# Mutating a minibinder against a Nitratidesulfovibrio response regulator receiver protein

The target is a response regulator receiver protein from Nitratidesulfovibrio.

Target sequence: MWMTSVLVFDTDTSFARHVAELLGGGGSACVVAAEPDDARRLLATGGFSVFLFGCAEGPPCPLGLLDSARRLAPHMGVILMVRPDQVRLSIQCMKRGIDDDILIPFDMDSMLRKVASVAQRRRLAPPSALATGSGAPGSRDAS

Starting minibinder sequence: HEREEREREEREERERRERRERMARRFRRHVKIFLAELEMMLKNGNLSKDEIEELIDITNFLLEKFKNYPEIYEKLKKALEALEKLKKQ

Structure prediction before any mutation:
Amino acid sequence: MWMTSVLVFDTDTSFARHVAELLGGGGSACVVAAEPDDARRLLATGGFSVFLFGCAEGPPCPLGLLDSARRLAPHMGVILMVRPDQVRLSIQCMKRGIDDDILIPFDMDSMLRKVASVAQRRRLAPPSALATGSGAPGSRDAS
Amino acid sequence: HEREEREREEREERERRERRERMARRFRRHVKIFLAELEMMLKNGNLSKDEIEELIDITNFLLEKFKNYPEIYEKLKKALEALEKLKKQ
Repeated sequence: MWMTSVLVFDTDTSFARHVAELLGGGGSACVVAAEPDDARRLLATGGFSVFLFGCAEGPPCPLGLLDSARRLAPHMGVILMVRPDQVRLSIQCMKRGIDDDILIPFDMDSMLRKVASVAQRRRLAPPSALATGSGAPGSRDAS
Repeated sequence: HEREEREREEREERERRERRERMARRFRRHVKIFLAELEMMLKNGNLSKDEIEELIDITNFLLEKFKNYPEIYEKLKKALEALEKLKKQ
């Protein structure tokens, strides 16, 4: 049985809960992390296919949480929720190898398709692709 | 039998390539916007040391990604030079 389990974090907790409600209506099992430490504890359980990360209230953004996600849940997909004006956040997350992003505002169908697509790619990906190929094309020789 | 597998593999490869191209186009657009914002920030001169270090980090990352795009690369190099001068002040 393949059910998509989603962890949601955003610095705007009300927005994160709203996103989780929408995803739940679409059949996903969603958990909202209220703070970065809550998110880290939940990531350590290993029970999520996708992590939705956002910083709707703006800087400072807890980017270290993305590093934690890769360390604690290496098979999990990561999707950035981002406004069009948050260009630096988008680039910083791309640098950290997120799987995809979605622009705010989004409709439910777009989010559901994105979550399913990322979860499927991560489930089917070979281990070397998880370590090296999860970013923008042409990423090499990074140190 | 073999024809069907080949056609499926070709479709899957085309889909992967199209996805990569869409992501690359979005990323290039983000970089152009970043450069425009950086130019404005450099003109205003109100960058903190933490902001300057963040911008240098982003710019260095982008230089590596855009080695094969001369116009973007040269703009990034000029921005890095300006940021490094500000860091030393």

All structures and outcomes here are computed, and none has been confirmed by experiment.

## Design 1: R to F at position 20, E to Q at position 54, K to R at position 65

In the starting binder, R20 on helix 1 grazes target P137. On helix 2, E54 forms a salt bridge with target R88, and K65 brushes target S139. With all three mutated, the design is a poorer predicted binder than the start, which remains the running best. No reliable binding pose emerges. Q cannot supply the negative charge that pairs with R88, a plausible cost, although the other mutations may contribute.

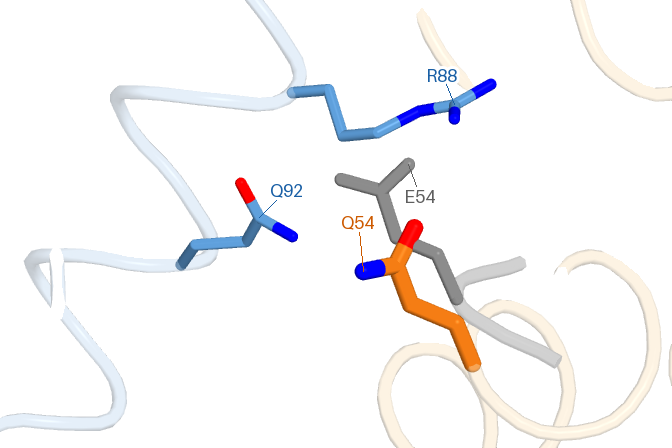
E to Q at position 54 near target R88 and Q92, with the old side chain gray, the new one orange and target residues blue. Throughout, dashed lines are the polar contacts of just the one model drawn; the text counts only contacts that most of the models share.

## Design 2: F to E at position 34, M to I at position 41, L to I at position 62

Binder F34, on helix 1, packs against target R88 and I91, while M41 lightly touches R88. L62 reaches I91 from helix 2. Computed binding goes down sharply, and the mutations are dropped. The binder's placement becomes uncertain. Putting a charge where an aromatic ring covered hydrophobic I91 is the likeliest problem, but it is not tested separately.

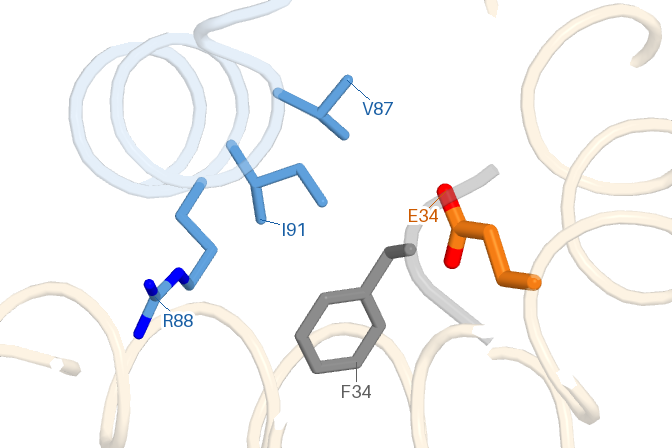
F to E at position 34, overlaid on the earlier pose, with target V87, R88 and I91.

## Design 3: N to G at position 46

N46 lies in a binder loop and has no lasting contact with the target. Computed binding is essentially unchanged, so the running best keeps N. G makes no steady contact either, and the loop appears to tolerate losing this side chain.

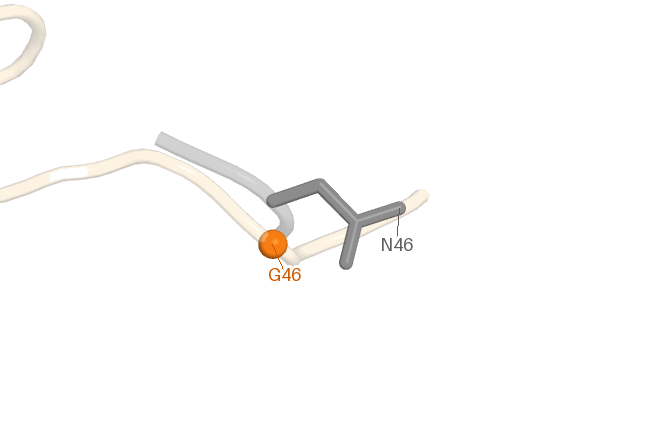
N to G at position 46, with no target residue near enough to draw.

## Design 4: E to Q at position 37, D to F at position 57, K to R at position 65

Binder E37, on helix 1, skims target D85 and V87. D57, on helix 2, forms a salt bridge with target K95, and K65 brushes S139. This design is a much poorer predicted binder and is set aside. It has no dependable pose. A bulky, uncharged F cannot replace the ion pair with K95, which may account for part of the combined loss.

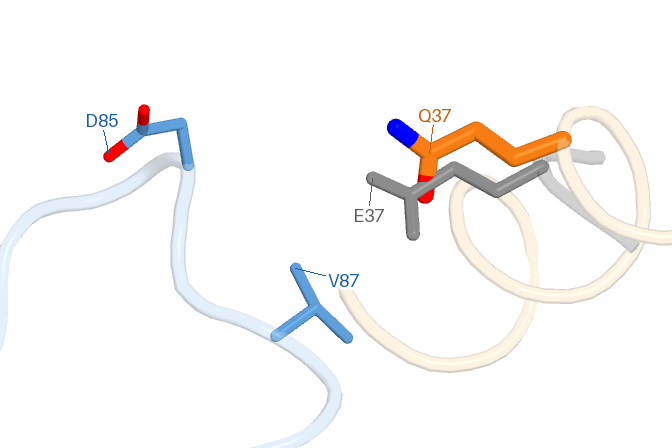
E to Q at position 37, overlaid on the earlier pose, with target D85 and V87.

## Design 5: R to M at position 28

R28 belongs to binder helix 1 but makes no persistent target contact. Computed binding holds level, and the running best stands. M also stays clear of the target, suggesting that this position's charge matters little to the interface.

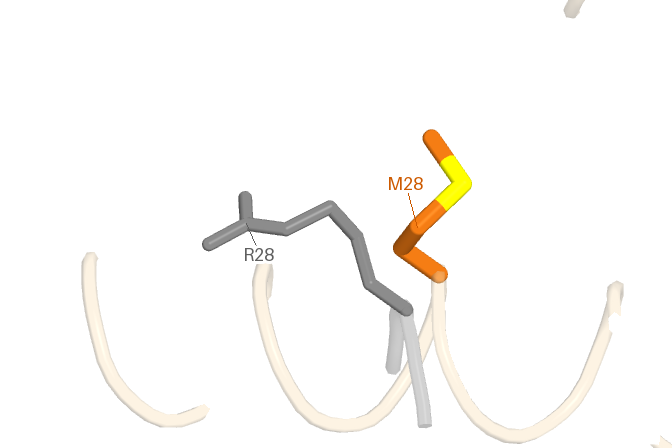
R to M at position 28, with no target residue within drawing range.

## Design 6: R to K at position 26

Binder R26, on helix 1, rests against D101 in a target strand and forms a salt bridge with it. The mutant is about as good a predicted binder as the running best and is not adopted. K26 pairs with both D100 and D101 and packs against target M94. Either positive side chain seems able to serve this acidic patch.

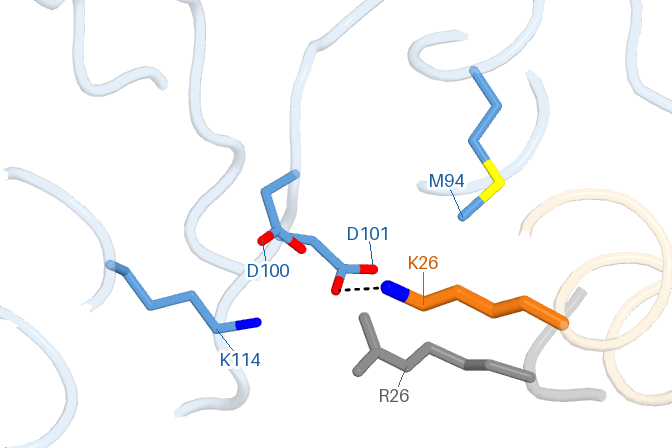
R to K at position 26, with target M94, D100, D101 and K114.

## Design 7: E to L at position 37

Binder E37 has only glancing contact with target D85 and V87. With L in its place, computed binding goes down, and E is retained. The mutant cannot be placed with confidence. A hydrophobic residue might seem a natural neighbor for V87, and the original light contacts do not explain the loss.

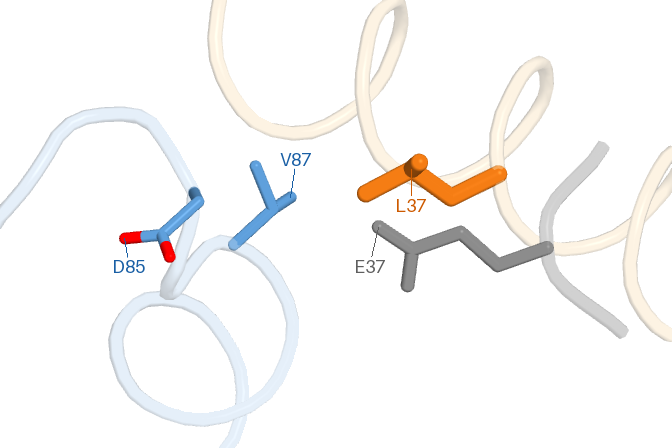
E to L at position 37, with target D85 and V87.

## Design 8: I to F at position 33, E to Q at position 54

I33 on binder helix 1 packs against target V87, and E54 pairs with target R88. The double mutant is a poorer predicted binder, leaving the start as the running best. Its pose is unresolved. The larger ring may fit badly against V87, or the missing salt bridge may be responsible. Both designs with Q54 lose ground, but neither isolates it.

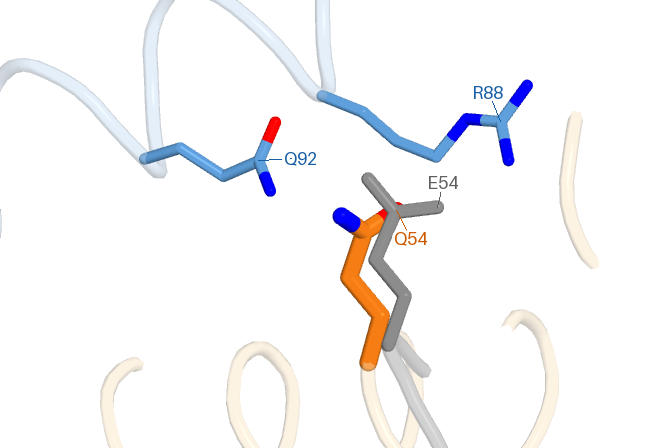
E to Q at position 54, with target R88 and Q92.

## Design 9: H to N at position 1, L to I at position 47, K to E at position 77

Binder H1 and L47 lie in loop regions and K77 in helix 3, all without steady target contacts. Computed binding goes up, and this design becomes the running best, carrying all three mutations forward.

The new residues make no steady contacts either. Elsewhere, binder E51 gains a salt bridge with target R88 and L55 packs against that same residue, while binder H30 loses its packing on V87. The benefit is probably indirect, perhaps through better seating of helix 2 around R88, and cannot be assigned to any one mutation.

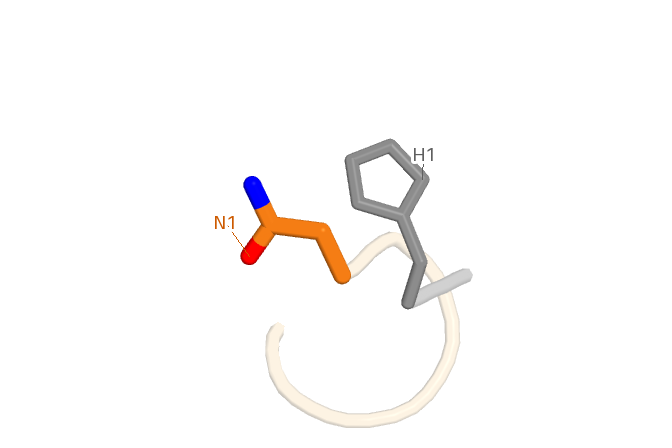
H to N at position 1, with the old binder overlaid on the new pose and no target residue near enough to draw.

## Design 10: R to L at position 26

In the running best, binder R26 forms salt bridges with target D100 and D101, while lying near the like charge of target K114. The mutant is a poorer predicted binder, so R stays. The pose shifts, and L26 finds no stable contact. It appears to give up the ion pairs without gaining hydrophobic packing in return.

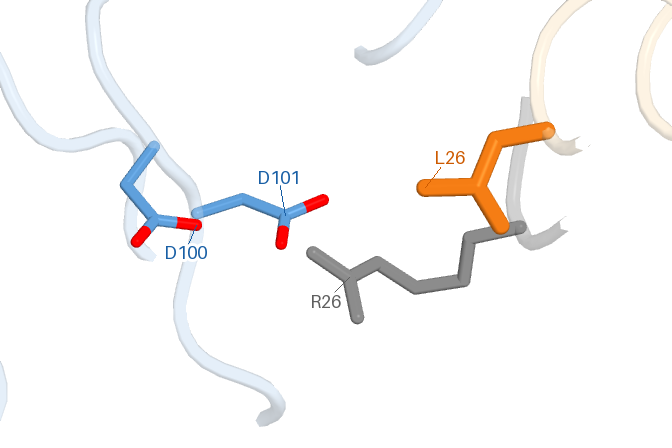
R to L at position 26, with target D100 and D101.

## Design 11: E to M at position 37, L to M at position 62, K to N at position 65

Binder E37 now has no steady target contact. L62 packs against target I91, and K65 grazes A136, S139 and D141. Computed binding goes down steeply, and design 9 remains the running best. No trustworthy pose is found. A more flexible M may cover I91 less well than L, though position 37 has also proved sensitive and the effects cannot be separated.

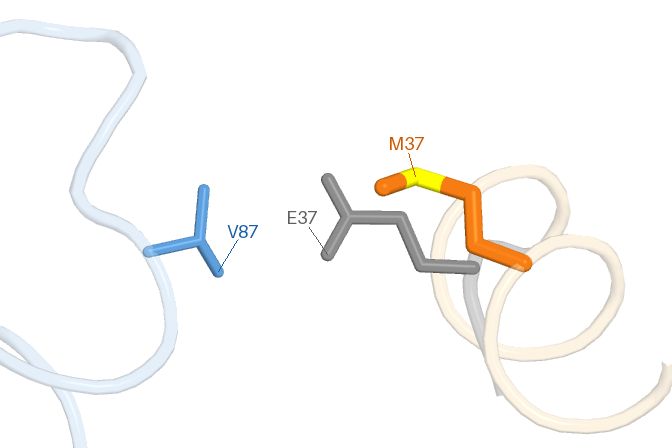
E to M at position 37, overlaid on the earlier pose, with target V87.

## Design 12: R to Q at position 19, F to P at position 34

Binder R19, on helix 1, lies against target R121 despite their shared positive charge. F34 packs against target I91. The result is a far poorer predicted binder, and both mutations are discarded. The binding pose is uncertain. P removes the aromatic ring and tends to disrupt a helix, which could outweigh any relief of repulsion at position 19.

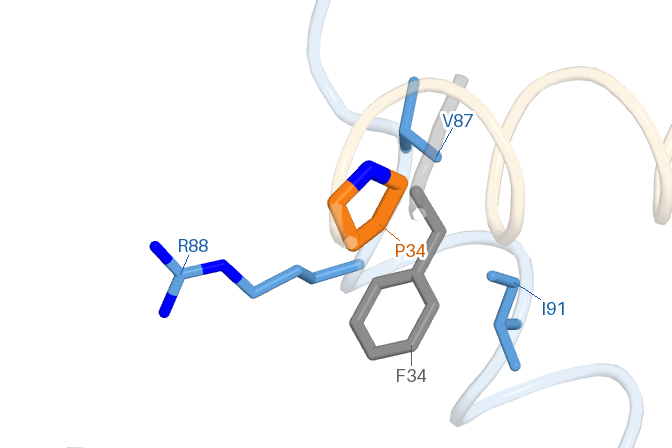
F to P at position 34, overlaid on the earlier pose, with target V87, R88 and I91.

## Design 13: R to L at position 26, F to L at position 27

Binder R26 pairs with target D100 and D101, and its helix 1 neighbor F27 packs against target M94. The double mutant is a better predicted binder and becomes the running best.

The pose shifts, and both L26 and L27 pack against M94. Binder R22 picks up a salt bridge with D100, and H30 regains its contact with V87. Since L26 alone lowers computed binding in the same background, the mutation at position 27 makes the difference here, although it is never tested on its own. Its smaller side chain may let the helix settle so that L26 reaches M94 while R22 takes over some of the charge pairing.

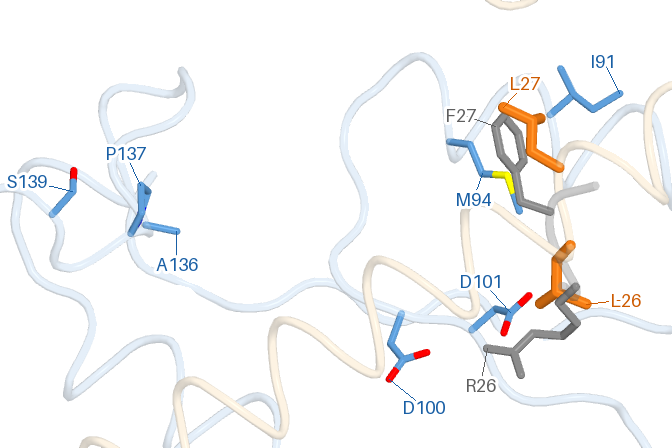
R to L at position 26 and F to L at position 27, with target residues including I91, M94, D100 and D101.

## Design 14: E to Q at position 51

E51, on binder helix 2, forms a salt bridge with target R88. Computed binding goes down, and the running best keeps E. Q51 only brushes R88. Elsewhere, binder M23 gains packing on target D99, and binder R19 approaches the like charge of target R122. Because Q is close to E in size but neutral, this single mutation suggests that the negative charge itself matters.

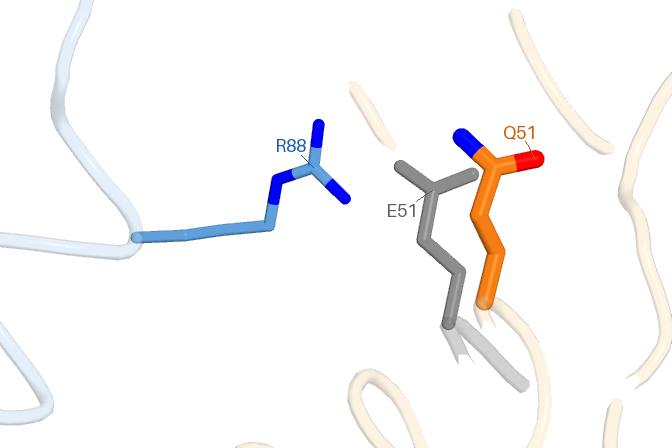
E to Q at position 51 beside target R88, with the old binder overlaid on the new pose.

## Design 15: M to F at position 41

Binder M41, on helix 1, makes only slight contact with target R88. The mutant is a poorer predicted binder and is not kept. F41 does pack against R88, and binder M23 gains packing on M94, but the pose shifts. The rigid ring may disturb the fit around R88, so added contact need not mean stronger predicted binding.

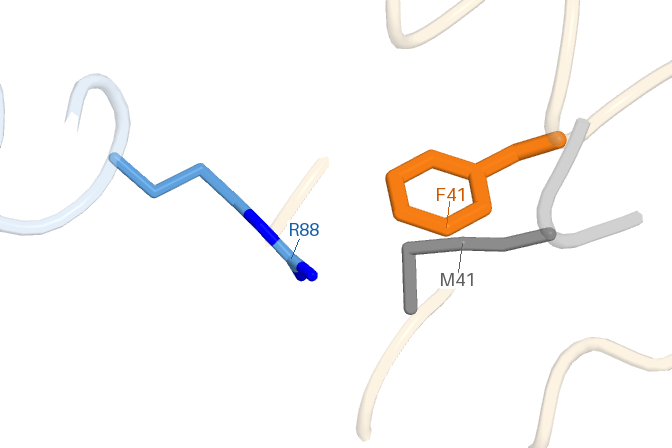
M to F at position 41, with target R88.

## Design 16: M to A at position 23, L to Y at position 27, L to A at position 62

Binder M23, on helix 1, grazes target M94, I98, D99 and D100. L27 packs against M94, and L62 against I91. Computed binding goes down by a wide margin, so design 13 remains the running best. The mutant has no reliable pose. The A substitutions strip away hydrophobic surface, while Y puts a large ring back at position 27, and any of these could spoil the fit.

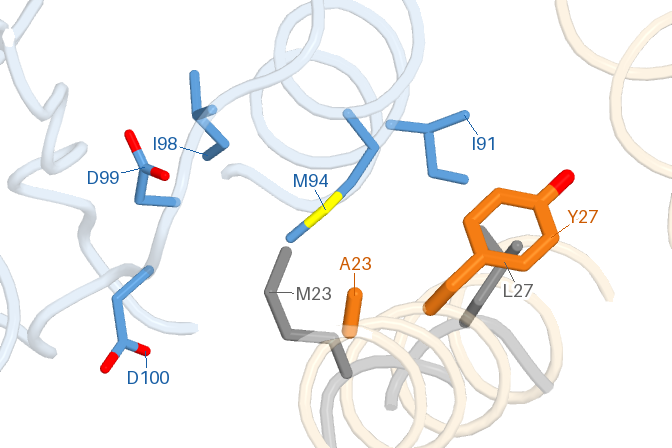
M to A at position 23 and L to Y at position 27, with target I91, M94, I98, D99 and D100.

## Design 17: K to I at position 65

In the running best, K65 on binder helix 2 has no steady target contact. The mutant is a much better predicted binder and takes over as the running best.

I65 makes no steady target contact either, but the pose shifts. Binder R22 trades its salt bridge with D100 for a hydrogen bond to the backbone of target D99 and packing against R121. Binder M23 now packs on M94, while H30 loses its packing against S90. A hydrophobic residue at position 65 may alter how the binder's helices sit together, although the contacts do not establish the cause.

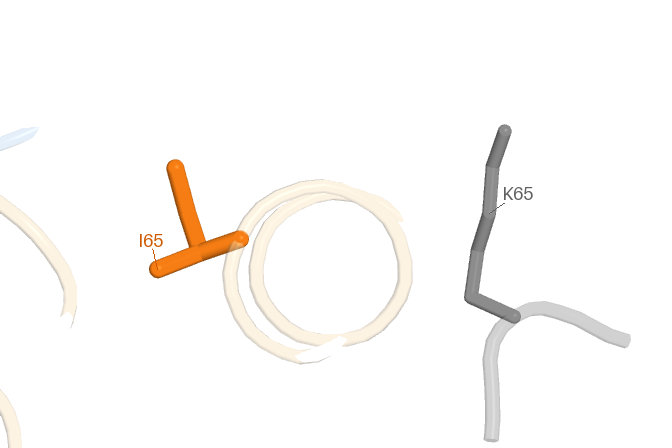
K to I at position 65, with the old binder overlaid on the new pose and no target residue close enough to draw.

## Design 18: M to L at position 23

Binder M23 now packs against target M94. Computed binding barely moves, and M is retained. L23 touches M94 only lightly, which suggests that close packing from this position is dispensable while L26 and L27 are present.

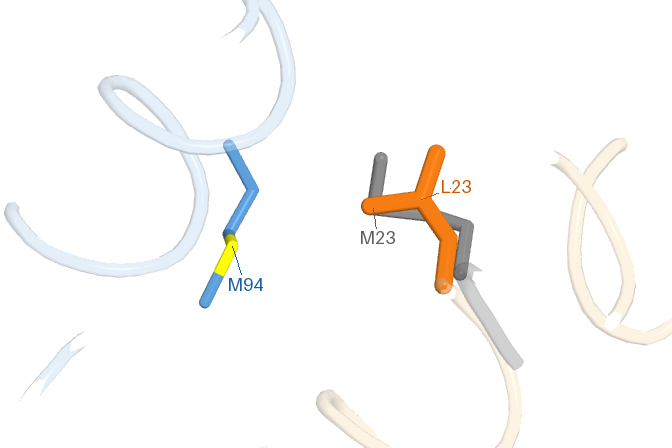
M to L at position 23, with target M94.

## Design 19: N to Q at position 60, L to V at position 86

Neither N60 on binder helix 2 nor L86 on helix 3 contacts the target steadily. The design is a comparable predicted binder, and the running best is unchanged. The replacements also stay out of the interface, as might be expected for conservative mutations at such positions.

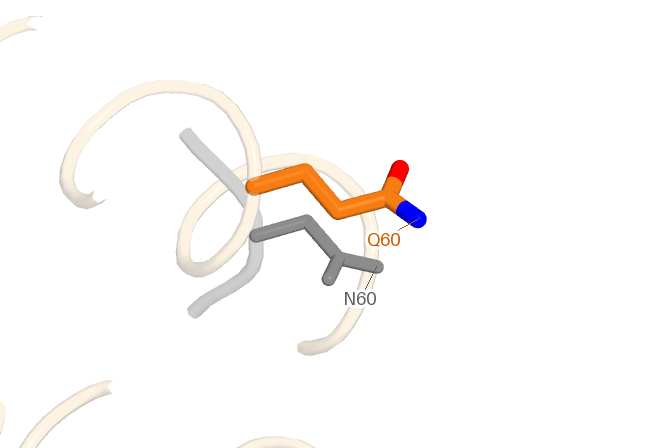
N to Q at position 60, with no target residue near enough to draw.

## What the predictions favor against this target

Design 17 is the best overall, a far better predicted binder than the start, with a confidently modelled interface. It carries N1, I47 and E77 from design 9, L26 and L27 from design 13, and I65.

Final sequence: NEREEREREEREERERRERRERMARLLRRHVKIFLAELEMMLKNGNISKDEIEELIDITNFLLEIFKNYPEIYEKLEKALEALEKLKKQ

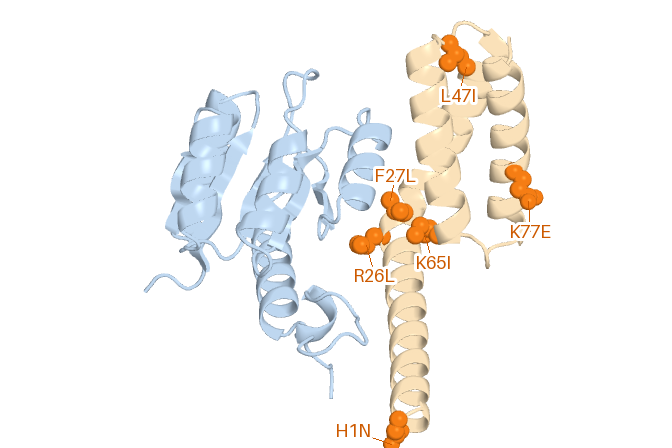
The whole final complex, with the target pale blue, the binder pale orange and side chains that differ from the start as orange spheres.

The predictions favor hydrophobic cover for target V87, I91 and M94. Binder L27, F34, I58, F61 and L62 surround I91, I33 meets V87, and M23, L26 and L27 gather on M94. L at position 26 helps only in the company of L27; beside F27, a positive R or K is preferred.

Around this patch, the predictions favor complementary charges and hydrogen bonds. Acidic binder residues E51 and E54 pair with target R88, and D57 pairs with K95, with the clearest evidence at position 51. Binder R29 pairs with target D101, H30 hydrogen bonds to S90 and D101, and R22 to the backbone of D99. Outside the direct interface, I is strongly favored over K at position 65.

The predictions argue against neutralizing E51, putting L at position 37 or putting F at position 41. Less certainly, because these mutations come in combinations, they discourage removing the charges at positions 54 and 57, placing E or P at position 34, enlarging the side chains at positions 27 and 33, and replacing L62.